# Designing a nanobody against a cadherin domain of protocadherin alpha-9

An aspartate sits in a loop of the cadherin domain of human protocadherin alpha-9, its negative charge close to a proline and a leucine. Around it lies the site considered here, a patch of strands and loops that mixes charged, polar and hydrophobic side chains. The binder is a 117-residue nanobody.

Target sequence: QLHYSVPEEAEHGTFVGRIAQDLGLELAELVPRLFQLDSKGRGDLLEVNLQNGILFVNSRIDREELCGRSAECSIHLEVIVDRPLQVFHVDVEVKDINDNPPVF

Starting nanobody: QVQLQESGGGLVQPGGSLRLSCAASGSTSGIKIMGWYRQAPGKQRELVAAINSDGETDYADSVKGRFTISRDNAKNTVYLQMNSLKPEDTAVYYCTALVLGERGKYWGQGTQVTVSS

Backbone model:
Amino acid sequence: QLHYSVPEEAEHGTFVGRIAQDLGLELAELVPRLFQLDSKGRGDLLEVNLQNGILFVNSRIDREELCGRSAECSIHLEVIVDRPLQVFHVDVEVKDINDNPPVF
Amino acid sequence: QVQLQESGGGLVQPGGSLRLSCAASGSTSGIKIMGWYRQAPGKQRELVAAINSDGETDYADSVKGRFTISRDNAKNTVYLQMNSLKPEDTAVYYCTALVLGERGKYWGQGTQVTVSS
């Protein structure tokens, strides 16, 4: 299972991870194997560029809208590929900007 | 383009069985992968089982050995046989389909499965 993180309020185009490489998938096989990312009902936030295998922020992330004031905020993703059928699990933690201030 | 209709949900006692069905209609010739997701109250939905046109299957660890997905390609219908049901299996179950050349999934409206004593 893969784990990534992204800051809250991340803008369109923000790099999240090299998902194809990290899953051991060659770029050339992504299209023929019907690579599909499922965001479990949050389908506008994250996307994969099939030409370079990069998981990126597709829509601006609003942590408060997504998770409210919850201490944990993660986007759970699944990747499905065919031939052979494989399902991979990916978690993207949405970090509160204030979680990065100095800890006193 | 593709419409998915689930059936077979209901109330069952722990240890019991249910069989869910999902019929696809519309532009079905490109369907490559069908599957079942479920969503329990307050939780994100999760993949339960998937099957491709060749009959290869994948299962969530929590249902392996208890649930069986199968597919009738001639009827464009997928089934989920759920045995040894537990209260933890209580959820709305959604049928899905992945179509060649299309991004995203088609989703059914869902069918409720409730496992309680």

Numbering runs sequentially along each chain and follows no antibody scheme. Nothing here is measured in a lab: the structures are computed, and each effect is judged from the predicted interface. Each mutant is built on and compared with the reference, meaning the best design so far.

## 1. I33E

The I33E mutant ranks far lower than the starting design. In CDR1, I33 rests against the target's D82 and L85, whereas with glutamate no reliable binding pose emerges. A likely reason is that the edit puts an acid beside another acid and takes a nonpolar partner from the leucine.

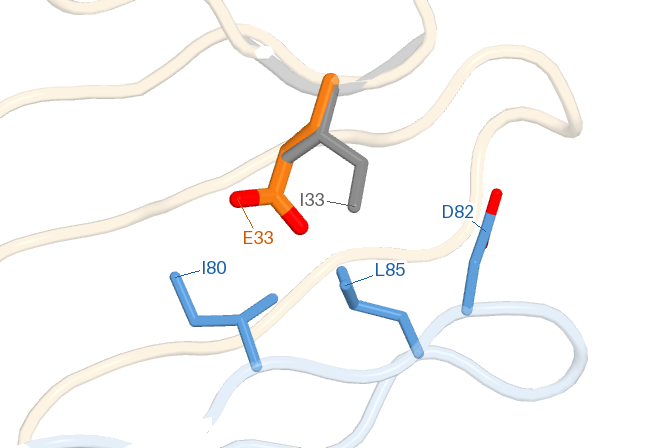
Binder edit I33E is overlaid on the earlier pose near target I80, D82 and L85, with the old side chain gray, the new one orange and the target blue. Only one of the repeated predictions is pictured each time, with dashes for its possible hydrogen bonds; the text goes by what most predictions agree on, which may be fewer bonds.

## 2. I33K/D58M

Together, I33K and D58M are predicted to be very harmful. The mutant has no dependable pose in which to trace the contacts of I33 with target D82 and L85, or of CDR2's D58 with target V87. Lysine could in principle pair with D82 but may be too long here, although either edit could be responsible.

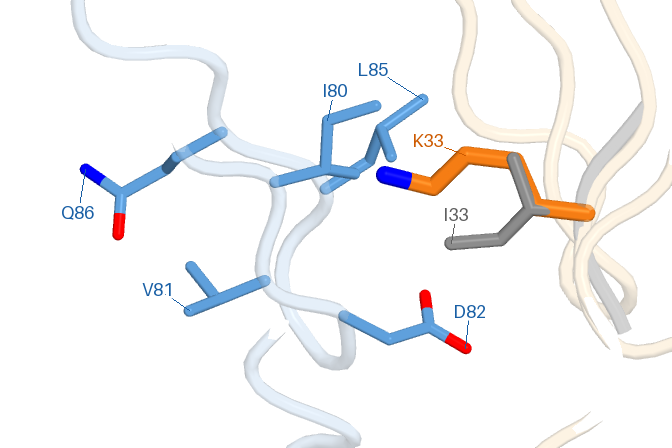
Binder edit I33K is overlaid on the earlier pose beside target I80, V81, D82, L85 and Q86.

## 3. I33T

With I33T the modelled interface improves, and this mutant becomes the reference. Threonine only grazes target I80 and L85, and the nanobody settles into a shifted pose. Its K32, E56 and D58 gain hydrogen bonds to the target backbone at L34, R83 and V87, respectively. In exchange, binder R45 leaves target D38 and K40, and binder G104 loses its backbone bond to target Q36. A small, neutral side chain may simply give the neighboring residues room to reach their partners.

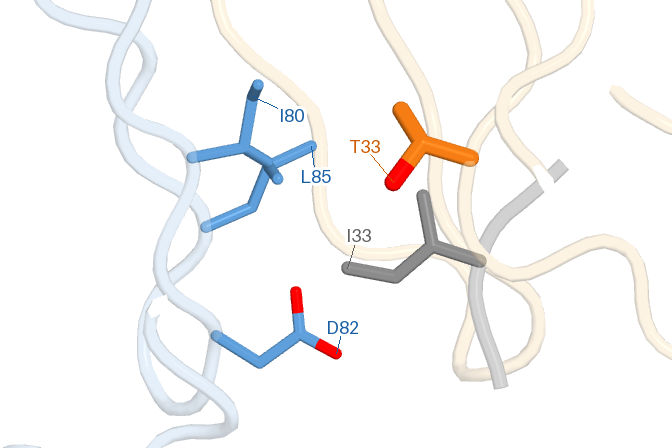
Binder edit I33T is shown with target I80, D82 and L85.

## 4. G104H

G104H, in CDR3, is computed to be favorable and is carried forward. Glycine and histidine both make only glancing contact with the target's D38, so the contacts do not explain the gain. Replacing a flexible glycine might steady the loop, but that is conjecture.

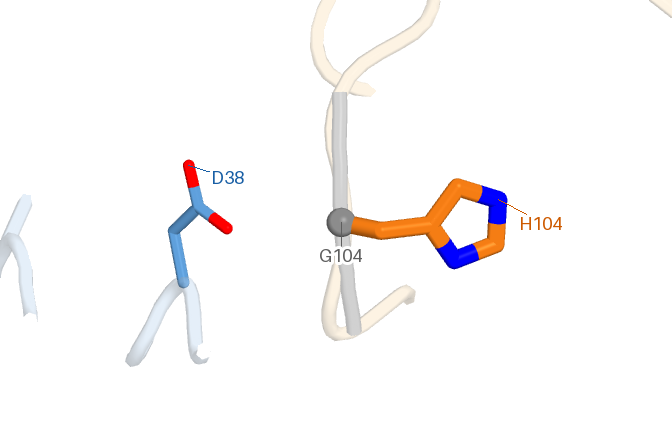
Binder edit G104H is shown beside target D38.

## 5. A50S

Predicted affinity is much lower with A50S. The CDR2 alanine lightly touches the target's L85 and V87, and the serine mutant cannot be placed with confidence. Serine adds only a hydroxyl, but next to these hydrophobic side chains it would probably give up water without finding a hydrogen-bond partner. Even a light contact can be chemically demanding.

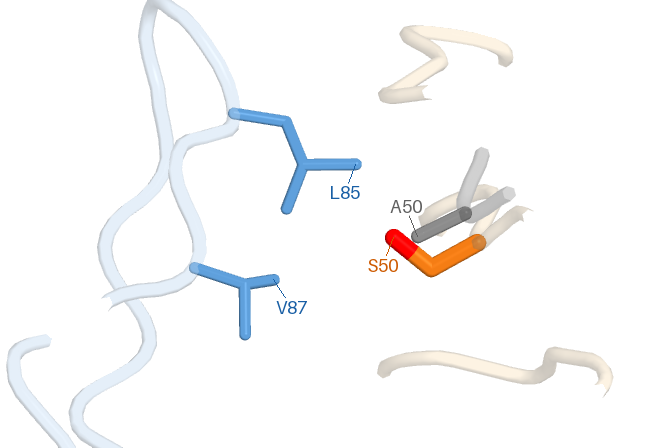
Binder edit A50S is shown with target L85 and V87.

## 6. K105Y

The modelled interface deteriorates sharply with K105Y. In the reference, this CDR3 lysine forms salt bridges with the target's D38 and E78; with tyrosine, the prediction finds no convincing pose. A neutral, rigid ring is presumably a poor substitute for a flexible positive side chain between acids.

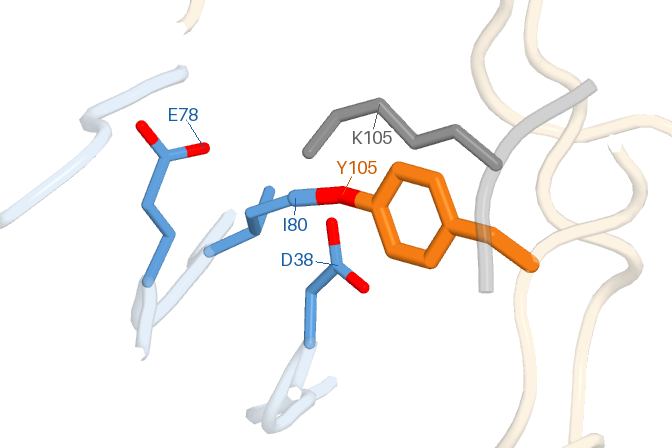
Binder edit K105Y is shown among target D38, E78 and I80.

## 7. K32R/L100R

The double mutant K32R/L100R ranks higher and takes over as the reference. In CDR1, R32 keeps the lysine's hydrogen bonds to target Q36 and the L34 backbone. It gives up the bond to the I80 backbone and the packing against L34, but adds a salt bridge to D82. Arginine's broad charged tip suits such bridging.

In CDR3, R100 merely brushes target L34 and Q36, as leucine did. The visible change is therefore at position 32, though the pairing leaves the credit unassigned.

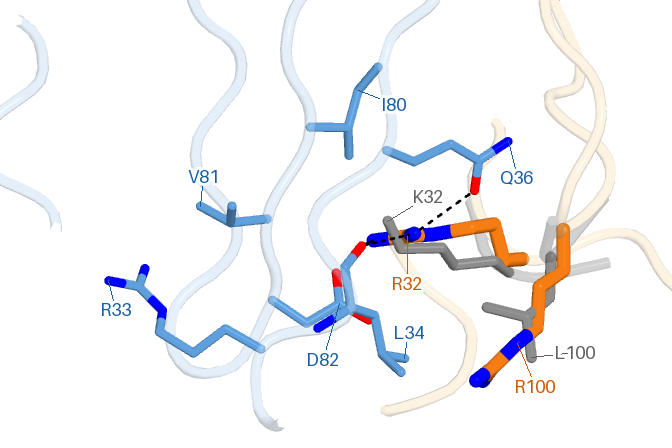
Binder edits K32R and L100R are shown with target R33, L34, Q36, I80, V81 and D82.

## 8. E56D/R100E

E56D/R100E is computed to be unfavorable. In CDR2, E56 hydrogen-bonds to the target backbone at R83 and L85 and lies against P84, despite sitting near the like charge of D82. The shorter aspartate holds only L85, and binder N52 stops packing against target D82 and L85. Meanwhile, E100 retains just a faint touch on target Q36. Lost reach at position 56 is a plausible cause, but the charge reversal at 100 may matter too.

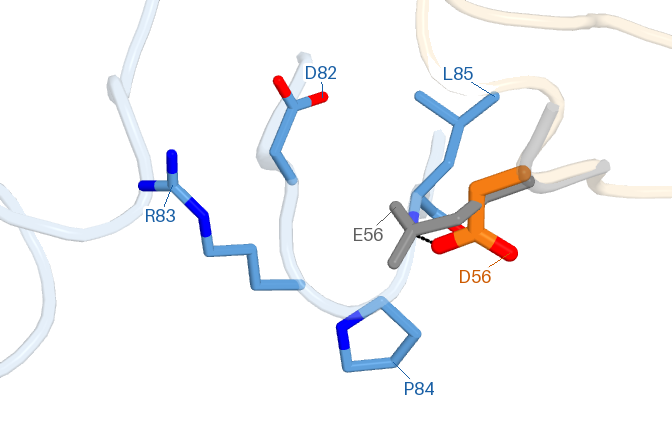
Binder edit E56D is shown along target D82, R83, P84 and L85.

## 9. G101R/H104D

Predicted affinity falls with the CDR3 pair G101R/H104D. The backbone of G101 hydrogen-bonds to target Q36, which R101 scarcely contacts. D104 gains bonds to the target backbone at K40 and G41, where histidine was only in loose contact, but brings its negative charge close to target D38. Binder K105 also packs against D38. The lost Q36 bond, the repulsion, or both may outweigh these gains.

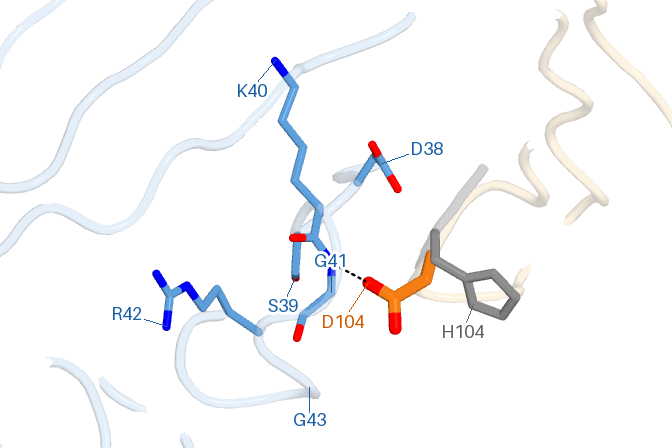
Binder edit H104D is shown beside the target stretch from D38 to G43.

## 10. R32Q

R32Q is predicted to be very harmful. Glutamine touches target L34 and hydrogen-bonds to D82, but the arginine's salt bridge is gone, as are its bonds to Q36 and the L34 backbone. Elsewhere, binder Q44 gains a bond to target H76, while binder R103 loses its packing against target G43. This single edit suggests that polarity is not enough at position 32, where length and positive charge appear to count.

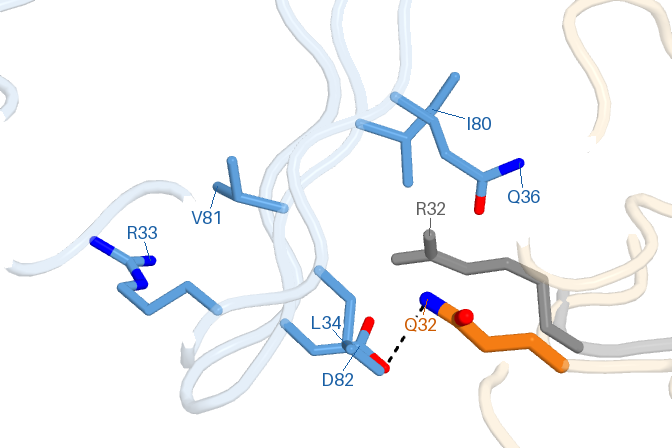
Binder edit R32Q is shown with target R33, L34, Q36, I80, V81 and D82.

## 11. E56W/V99D

The E56W/V99D mutant ranks far below the reference. No trustworthy pose remains to show what becomes of E56's bonds to the target's R83 and L85 backbone, or of the bond from the V99 backbone in CDR3 to target Q36. Tryptophan is bulky and cannot accept hydrogen bonds as glutamate does, while aspartate puts a charge in a formerly nonpolar position. This mutant alone cannot separate the effects.

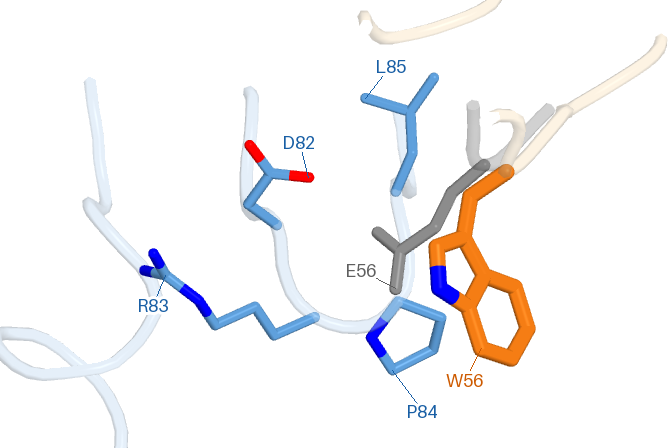
Binder edit E56W is shown near target D82, R83, P84 and L85.

## 12. N52E

With N52E, predicted affinity is much lower. The CDR2 asparagine hydrogen-bonds to target D82 and nestles against both D82 and L85. Glutamate still touches D82 but loses the bond and the leucine contact, and binder R103 again stops packing against target G43. The probable cause is the exchange of a hydrogen-bond donor for a like charge right beside the target's acid.

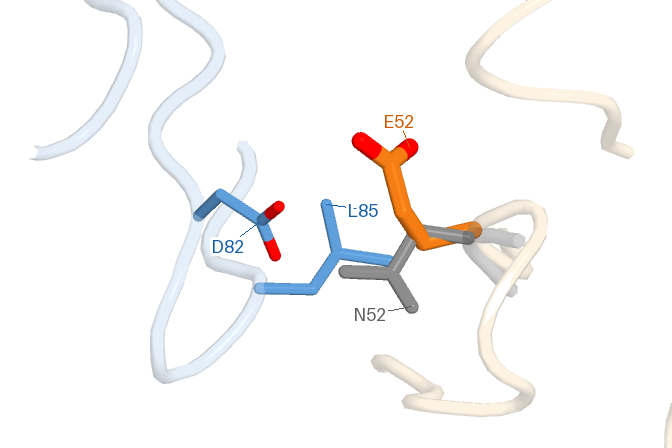
Binder edit N52E is shown with target D82 and L85.

## 13. R103K

R103K is predicted to be harmless, with no clear gain, so the reference keeps arginine. Both residues link the CDR3 backbone to the target backbone at S39 and K40, and both form a salt bridge with target E47. Lysine gives up the contacts with target G43 but picks up a salt bridge to D44. Either positive side chain seems able to serve this acidic corner.

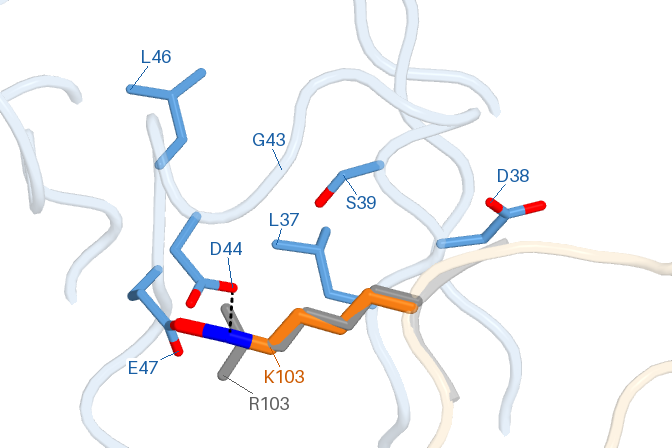
Binder edit R103K is shown with target L37, D38, S39, G43, D44, L46 and E47.

## 14. D58E

The D58E mutant ranks about level with the reference and is not carried forward. Glutamate preserves the hydrogen bond to the target's V87 backbone while losing the packing against L85. That bond may be the main job of this position, and either acid can do it.

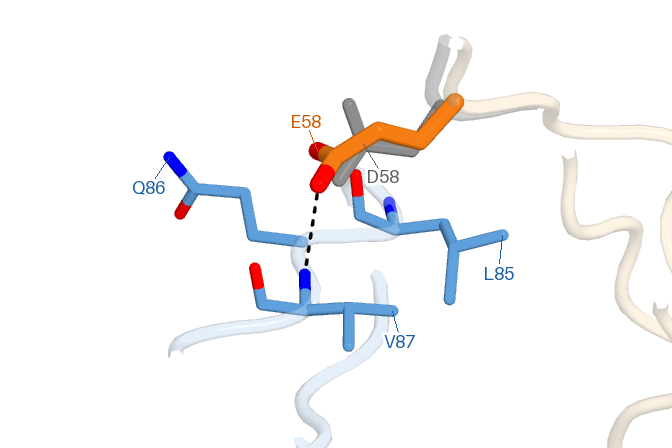
Binder edit D58E is shown beside target L85, Q86 and V87.

## 15. V99D

On its own, V99D makes the modelled interface deteriorate. The backbone bond from position 99 to target Q36 fades to a slight touch. Binder R100 takes over the bonds to target Q36 and the L34 backbone from R32, which now lies near the like charge of target R83. Binder N52 also loses its packing against target D82.

The valine may therefore help hold the loops in position. The loss is milder than with E56W/V99D, suggesting that the tryptophan added harm in that mutant.

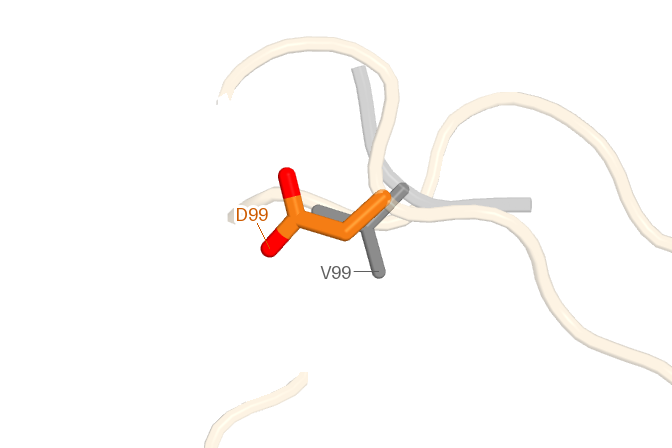
Binder edit V99D is shown with no target residue close enough to be drawn.

## 16. R32S

R32S is computed to be strongly unfavorable. Where arginine links target L34, Q36 and D82, serine makes no lasting contact. The pose shifts, and CDR2 loosens: N52 and D58 stop packing against target L85, and E56 loses its bond to the target's R83 backbone. As with glutamine, a shorter, neutral residue seems unable to anchor this part of the interface.

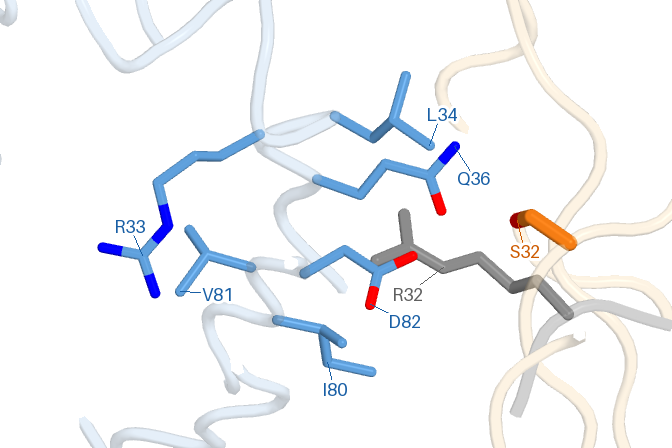
Binder edit R32S is shown with target R33, L34, Q36, I80, V81 and D82.

## 17. T33P

The T33P mutant ranks lower. Proline keeps a marginal contact with target I80 but not with L85, and binder N52 no longer packs against target D82. Small size alone is evidently insufficient here; proline's ring and missing backbone NH may distort CDR1.

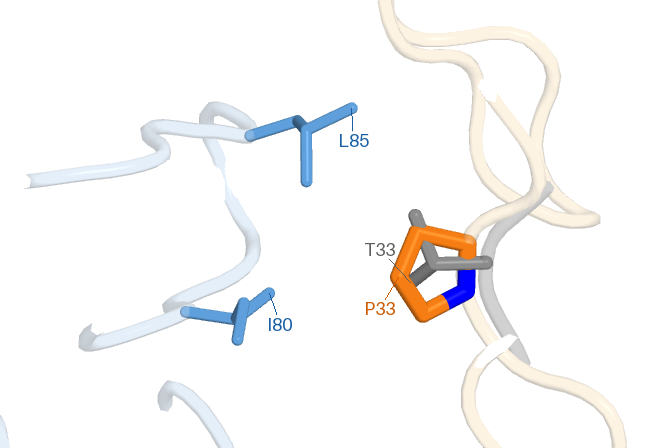
Binder edit T33P is shown with target I80 and L85.

## What the predictions favor

The best design is the reference established by mutant 7, carrying K32R/I33T/L100R/G104H. It ranks far higher than the start and its interface is predicted with confidence, though whether it really binds is unknown.

Final nanobody: QVQLQESGGGLVQPGGSLRLSCAASGSTSGIRTMGWYRQAPGKQRELVAAINSDGETDYADSVKGRFTISRDNAKNTVYLQMNSLKPEDTAVYYCTALVRGERHKYWGQGTQVTVSS

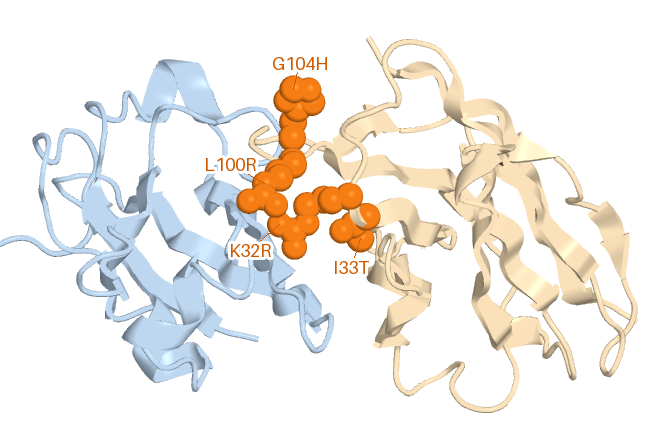
The whole final complex is shown with the target pale blue, the binder pale orange and the side chains that differ from the start as orange spheres.

The predictions favor meeting the target's acids with long, positive side chains. Binder R32 links target D82 to Q36 and L34, K105 bridges target D38 and E78, and either arginine or lysine at 103 pairs with target E47. Target Q36 is also held by the CDR3 backbone at V99, G101 and E102, with L98 packed alongside, which argues for preserving that loop's shape.

Along the target's stretch from D82 to V87, the favored binder has a neutral hydrogen-bond donor at 52, threonine at 33 and a small nonpolar residue at 50. Acids fit where they can reach the target backbone, as glutamate does at 56 and either acid does at 58. Histidine is preferred to glycine at 104, for reasons the contacts leave open.

The predictions argue against an acid at binder position 33, 52 or 99, a hydroxyl at 50, proline at 33, and giving up the positive charge at 32 or 105.